Designing a minibinder for a DUF6876 protein

The surface this binder covers lies on a DUF6876 domain-containing protein from Acaryochloris thomasi RCC1774. A helix displays tryptophan, leucine and alanine beside a pair of glutamates, while nearby strands and loops add more hydrophobic side chains and arginines. The binder is a 67-residue miniprotein with three helices.

Target sequence: MKPKELEQRLRQFQPSPTRHRHFTGLLYTDGILYIIEKLEIEWLVLAIATHQKGTSITASKELQQFQCWKFHNGSTPVLFCYRDRLNTSPEFGRQVRATAFPLPELELFVVEGCLMLPSEYEGS

Starting binder sequence: NKKKREEAKILLFKIYKEVAEIIFEGDGSSEVIQKLIDLLEKIDEENLSEEEKKFKRKLIKILKKLQ

Backbone model:
Amino acid sequence: MKPKELEQRLRQFQPSPTRHRHFTGLLYTDGILYIIEKLEIEWLVLAIATHQKGTSITASKELQQFQCWKFHNGSTPVLFCYRDRLNTSPEFGRQVRATAFPLPELELFVVEGCLMLPSEYEGS
Amino acid sequence: NKKKREEAKILLFKIYKEVAEIIFEGDGSSEVIQKLIDLLEKIDEENLSEEEKKFKRKLIKILKKLQ
Repeated sequence: MKPKELEQRLRQFQPSPTRHRHFTGLLYTDGILYIIEKLEIEWLVLAIATHQKGTSITASKELQQFQCWKFHNGSTPVLFCYRDRLNTSPEFGRQVRATAFPLPELELFVVEGCLMLPSEYEGS
Repeated sequence: NKKKREEAKILLFKIYKEVAEIIFEGDGSSEVIQKLIDLLEKIDEENLSEEEKKFKRKLIKILKKLQ
């Protein structure tokens, strides 16, 4: 699938009450299930899930309610976590050992313990 | 039997944490990755639920892609 077609497909997902449970306890939406199966990005889900138990997140009610995660693909792949959609100052950023990934970046939200695509978020 | 199930779950969770660290640190050698695969394959699936078996298989798949 071409990167542009993939981006268009991801925007077609809509808000839904359906929740899947990851072994780590993190919940996720149909859109996340799709990218896990289609893009084989379980490693990214594991990375995000690991941080949900970290003190930066557990000590912050704001981050427990909303997190914006941005994966930047490139020669030095980096995963950032922000407290809002403005992306002005990351709460956390780390280099990651990513496998091949078809998009230059990917934005995901964690909303009250549920990982989702931006198109699945009702907050805007 | 109950103790063996709990030990299998603990080992699976520990390996999951190691996989996450390899993803972030980027320092997992092929030898380390293969050892983790071997440990996962040694877990007796009689001691795992169906969901845990699927998770074990996913971890092995991730490790093979990181090699």

Each mutant is made from the current lead, the best design so far, and compared with it. Every structure and outcome here comes from a computational prediction, and none has been measured in an experiment.

1. What does F24K/K58E do to the starting design? It puts lysine in place of a phenylalanine on binder helix 1 and reverses a charge on helix 3. The starting design cannot be placed reliably on the target, so the old residues have no known partners. The calculation disfavors this mutant. Its placement is also uncertain, leaving no contacts to explain the result.

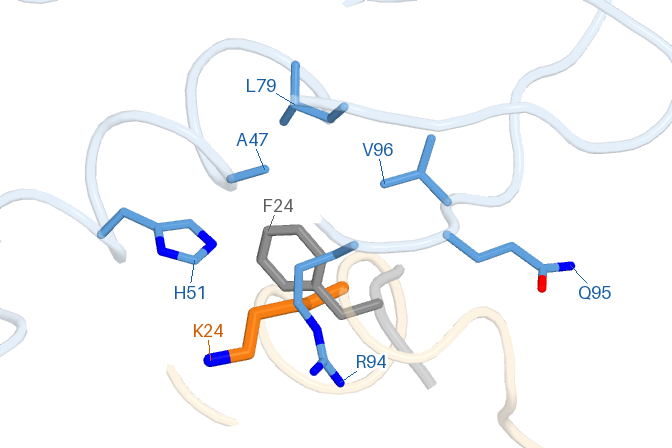
Binder mutation F24K, with the old side chain in gray, the new one in orange, and target residues including A47, L79 and V96 in blue. Only one of the repeated predictions is pictured each time, with dashes for its possible hydrogen bonds; the text follows the consensus of the predictions, so the two can differ.

2. How does F24D/K58N fare at the same two binder positions, whose contacts are still unknown? This pair is disfavored too, and the starting design remains the current lead. No dependable binding mode emerges. Both mutants replace the ring of F24 with a charge, so lost hydrophobic surface is a plausible cause, although both also change K58.

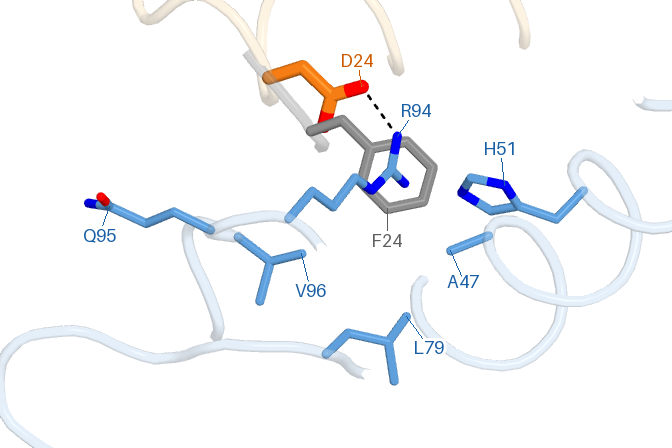
Binder mutation F24D, shown with target residues including A47, L79, R94 and V96.

3. Does it matter if E25D shortens an acidic residue, with no assigned partner, in the loop after binder helix 1? The calculation is essentially indifferent, and the mutation is not kept. The charge is preserved, and the binder's position stays unresolved.

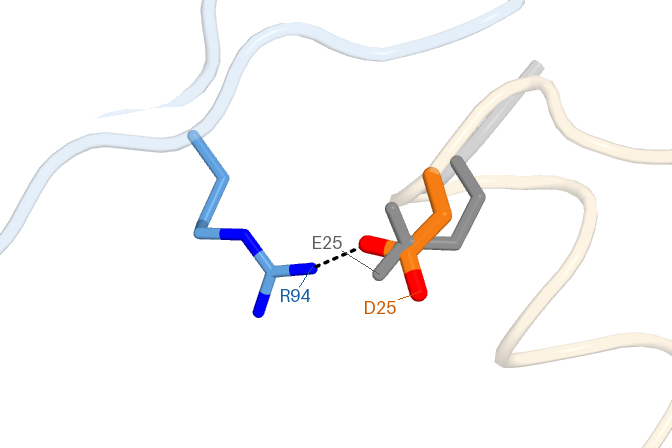
Binder mutation E25D, shown with target residue R94.

4. What about G26A, which adds a methyl group to the next loop residue, also without known contacts? It is strongly favored and becomes the current lead. The binder now takes a well-defined position, with its A26 resting against target Q95. That contact may help, and because alanine allows fewer backbone conformations than glycine, it may also steady the loop.

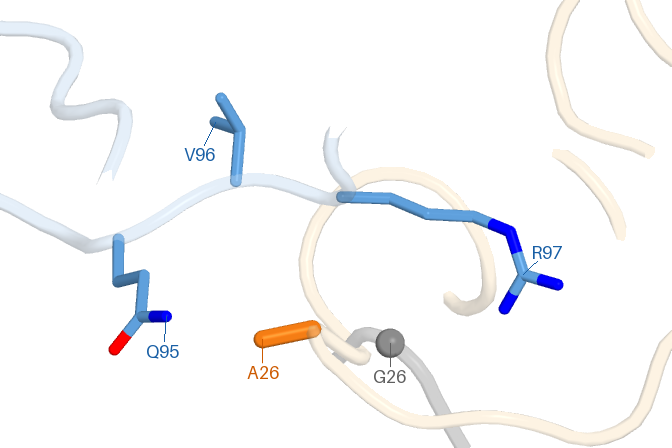
Binder mutation G26A, shown with target residues Q95, V96 and R97.

5. What happens with F13L/I62L? Binder F13, on helix 1, has no consistent partner, while I62, on helix 3, sits against target E42, W43 and L46. The calculation strongly disfavors the pair, and the defined binding mode is lost. Leucine branches farther from the backbone than isoleucine and may fit the target helix poorly at position 62, but F13L could share the blame.

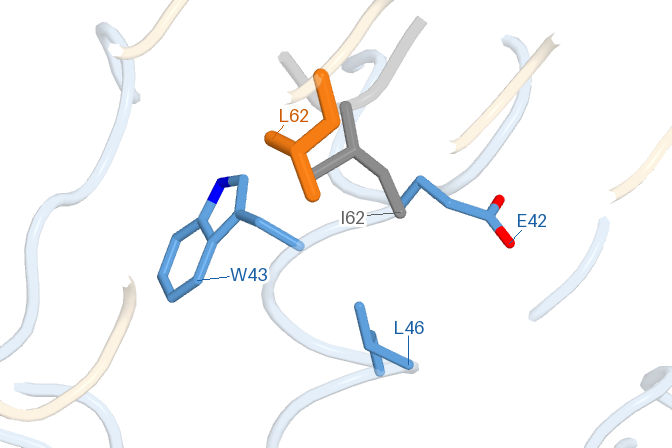
Binder mutation I62L, shown with target residues E42, W43 and L46.

6. Does L11A/F13M make a difference, given that neither of these helix 1 residues touches the target consistently? The mutant is favored and takes over as the current lead. Binder M13 now meets target F23, while A11 makes no lasting contact. Elsewhere, binder A20 gains target L46 and binder E52 gains F23, whereas binder I23 leaves L46 and K65 loses a hydrogen bond to the backbone of target A100. Flexible methionine may adapt well to the F23 ring, though the two mutations cannot be judged separately.

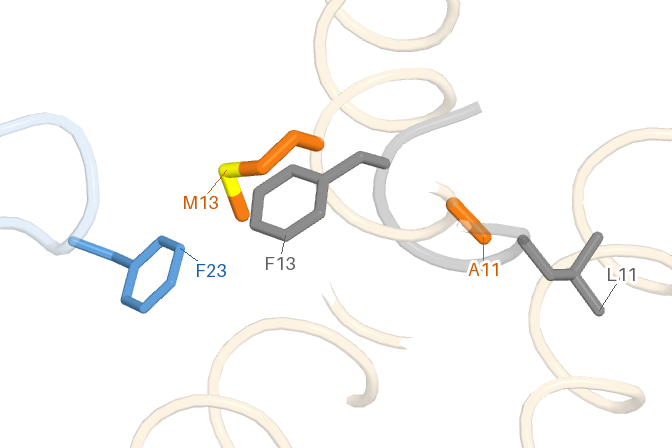
Binder mutations L11A/F13M, shown with target residue F23.

7. What comes of introducing two glutamines with F24Q/I33Q? Binder F24 nestles among target A47, H51, L79, R94 and V96, while I33, on helix 2, only grazes target R97. This mutant is strongly disfavored and has no reliable placement. A polar amide is probably a poor substitute for a ring in this largely hydrophobic pocket. That agrees with the lysine and aspartate mutants, although F24 is never changed alone.

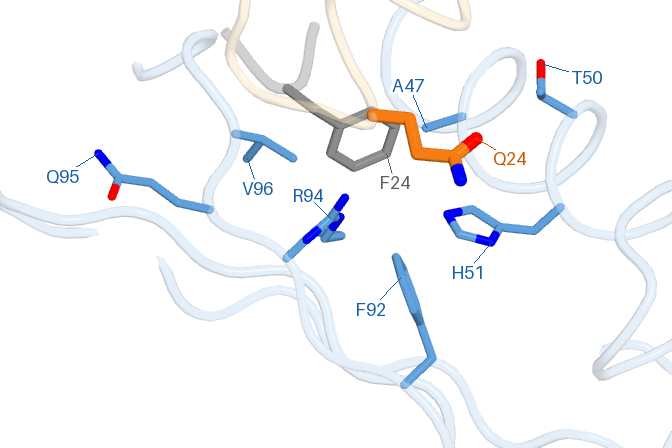
Binder mutation F24Q, shown with target residues including A47, H51, F92, R94 and V96.

8. How does the interface respond to I23V/S29I? Binder I23, on helix 1, lies against target W43, A47 and V96 and shares a backbone-to-backbone hydrogen bond with R97, which binder loop residue S29 just brushes. The calculation comes down heavily against the pair, and the binder's position becomes uncertain. Valine is one carbon smaller and may leave a gap, or the bulkier residue at 29 may disturb the loop.

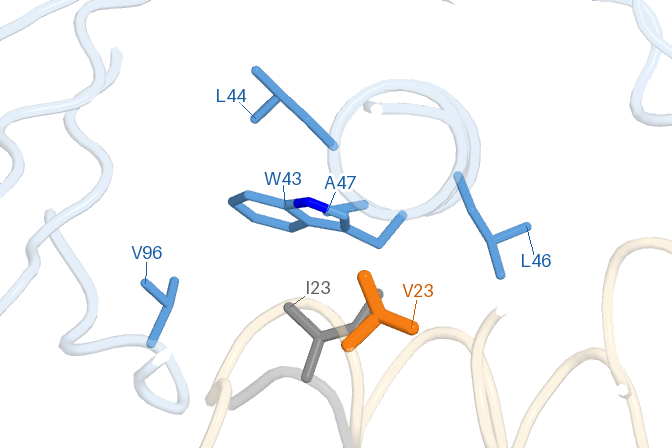
Binder mutation I23V, overlaid on the earlier design's pose, with target residues W43, L44, L46, A47 and V96.

9. What does K65R change by trading one positive side chain for another? Binder K65, on helix 3, forms a salt bridge with target E40 and leans on W43. The swap is strongly disfavored. Arginine keeps the salt bridge and adds a hydrogen bond to the backbone of E40, but it loses the W43 contact. Its broad, flat tip may fit this spot less well than the slimmer lysine.

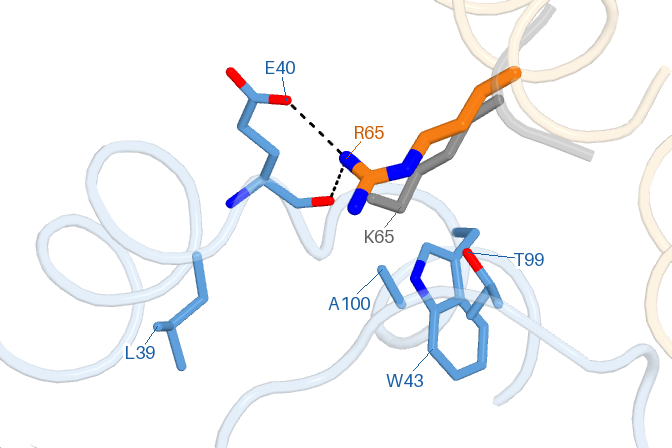
Binder mutation K65R, shown with target residues L39, E40, W43, T99 and A100.

10. What about K58V/K61R, replacing two other lysines on helix 3? Binder K58 makes only glancing contact with target E42, and K61 has no regular partner. The calculation favors this mutant, making it the current lead. V58 now sits against E42, and R61 forms a salt bridge with it. Binder I23 also regains target L46 as binder A20 loses it, and K65 settles against target E40. The pair may work together, with valine covering the carbon stem of E42 and arginine meeting its charge.

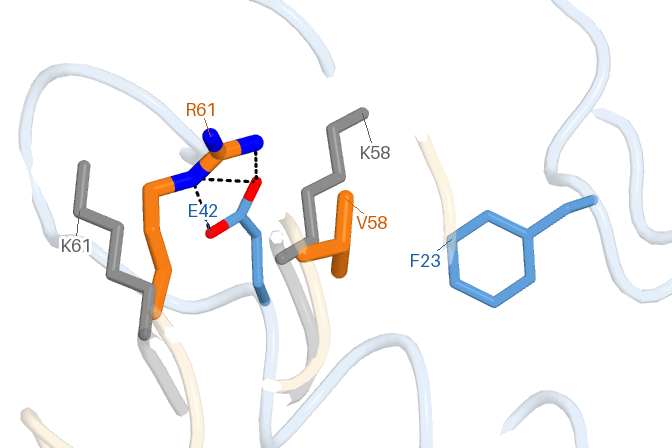
Binder mutations K58V/K61R, shown with target residues F23 and E42.

11. Where does I23E/R61H take the design? Binder I23 now touches target W43, L46, A47 and V96, and R61 pairs with target E42. The result is strongly disfavored, with no trustworthy placement. Either mutation could be responsible: glutamate brings a charge onto a hydrophobic patch, and histidine is shorter than arginine and mostly neutral.

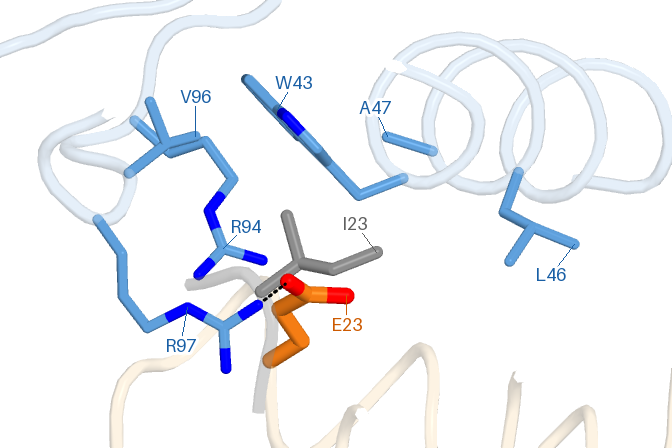
Binder mutation I23E, shown with target residues including W43, L46, A47 and V96.

12. What if I62F alone puts a ring where the binder's isoleucine meets target E42, W43 and L46? The calculation strongly disfavors it and no longer settles on a binding mode. Phenylalanine is hydrophobic too, so its size or shape is the likely problem. Together with the mutant containing I62L, this suggests a site fitted closely to isoleucine.

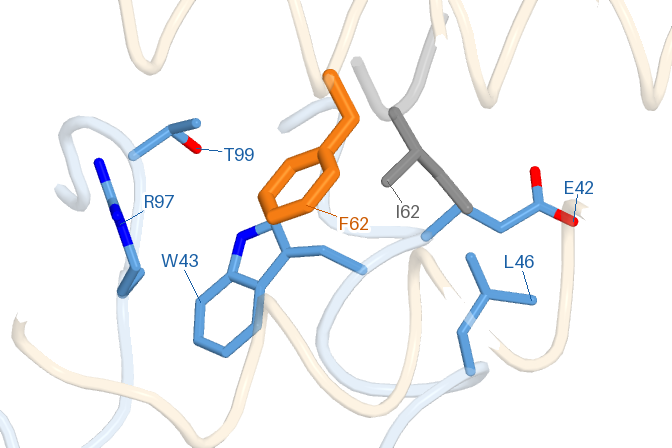
Binder mutation I62F, shown with target residues including E42, W43 and L46.

13. How does V19E/I23L fare on helix 1? Binder V19 touches target L46, and I23 covers that residue along with W43, A47 and V96. This pair is heavily disfavored, and its contacts cannot be assigned. A charge beside L46 may be costly, and leucine may not reproduce the fit of isoleucine.

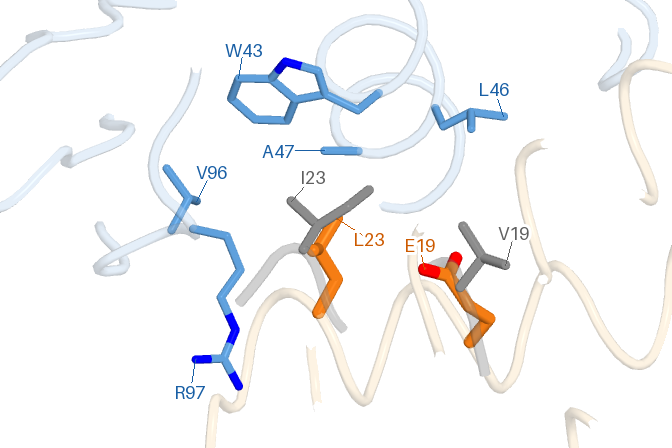
Binder mutations V19E/I23L, shown with target residues W43, L46, A47, V96 and R97.

14. What is the effect of S30W/L66Q around target R97? Binder S30, on helix 2, skims this arginine, while L66, on helix 3, lies against it and hydrogen bonds to it through the binder backbone. The calculation strongly disfavors the mutant and cannot place it with confidence. Glutamine could in principle keep a backbone bond, so lost nonpolar contact or crowding by tryptophan seems the likelier cause.

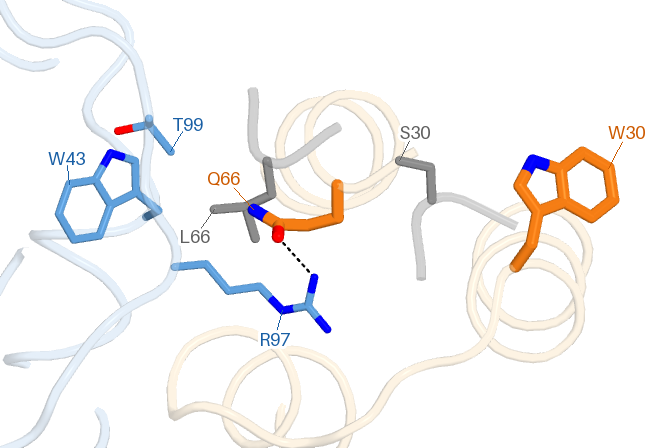
Binder mutations S30W/L66Q, shown with target residues W43, R97 and T99.

15. What does E25D/G28A do in the binder loop, where both old residues hydrogen bond to target R97 through their backbones? The pair is favored and becomes the current lead. Both bonds persist and binder A26 loses its contact with target Q95, so the contacts do not explain the gain. Alanine may again stiffen the loop. E25D alone makes little difference to the starting design, but that different setting cannot establish G28A as the cause here.

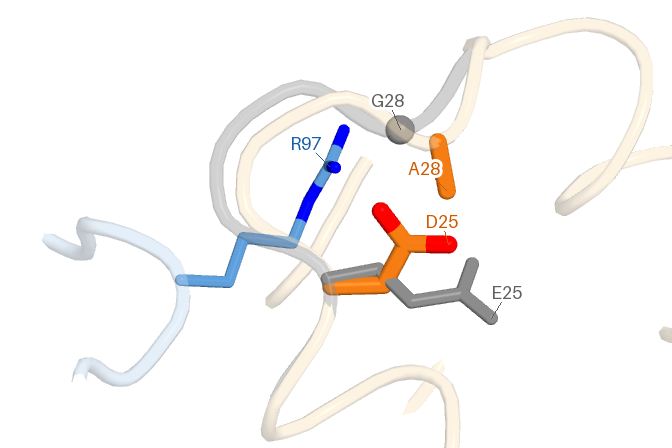
Binder mutations E25D/G28A, shown with target residue R97.

16. How does helix 3 take R61Y/L66D? Binder R61 holds the salt bridge to target E42, and L66 lies along target R97 with a backbone hydrogen bond to it. The mutant is disfavored by a wide margin and lacks a defined position. Tyrosine cannot supply the positive charge. Aspartate might seem a natural partner for R97, but like glutamine it removes nonpolar surface that may matter at position 66.

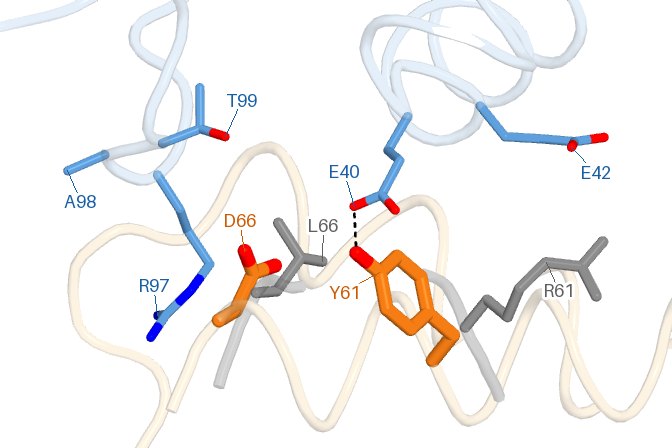
Binder mutations R61Y/L66D, shown with target residues including E40, E42 and R97.

17. What follows when I23Y/F55L adds one aromatic ring and removes another? Binder I23 contacts target W43, L46 and A47 and keeps its backbone bond to R97, while F55, on helix 3, spans target F23 and L46. The calculation strongly disfavors the exchange, and the placement becomes unreliable. Tyrosine may be too large for position 23, and leucine may be too small to bridge the partners of position 55.

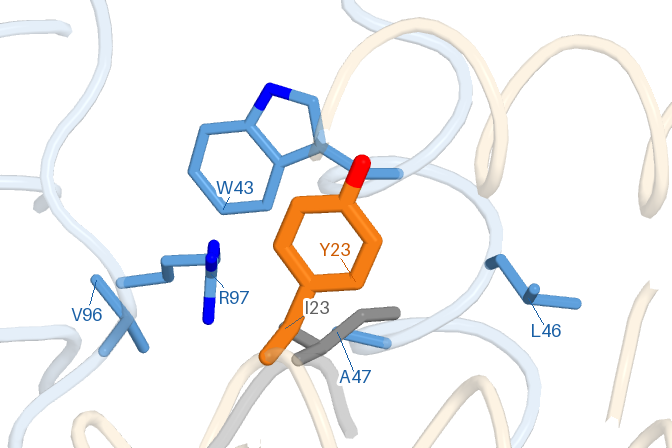
Binder mutation I23Y, shown with target residues W43, L46, A47, V96 and R97.

The best design overall is mutant 15, which carries L11A/F13M/E25D/G26A/G28A/K58V/K61R. The calculation strongly favors it over the starting design and predicts its interface with confidence.

Final binder sequence: NKKKREEAKIALMKIYKEVAEIIFDADASSEVIQKLIDLLEKIDEENLSEEEKKFKRVLIRILKKLQ

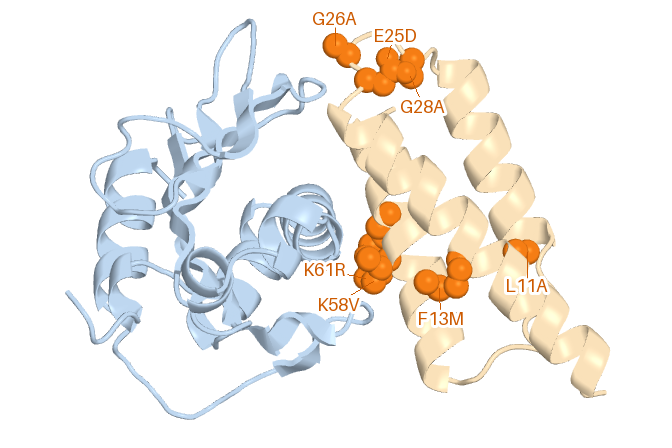
The whole final complex, with the target in pale blue, the binder in pale orange, and side chains that differ from the start as orange spheres.

What does this target want from a binder? The predictions favor closely fitted hydrophobic side chains over target W43, L46 and A47, with isoleucine at binder positions 23 and 62. Binder F24 reaches toward target L79, F92 and V96, and binder F55 links target F23 and L46. Binder Y16 extends this cover and hydrogen bonds to target T50, though it is never varied. Among these positions, only 62 is tested by a single mutation.

Around that center, the predictions favor complementary charges: binder R61 with target E42, binder K65 with target E40, and the untested binder E21 with target R94. Binder V58 adds nonpolar contact with E42. Target R97 is held by backbone hydrogen bonds from binder residues 23, 25, 26, 28 and 66. Near it, the predictions favor keeping leucine at 66 and using alanine over glycine in the loop, most clearly at 26.

The predictions argue against polar or charged residues at binder positions 19, 23, 24 and 66, although that evidence comes from paired mutations. They also warn against assuming that similar side chains are interchangeable: arginine for lysine at 65 is strongly disfavored, as is every mutant that reshapes I23 or I62.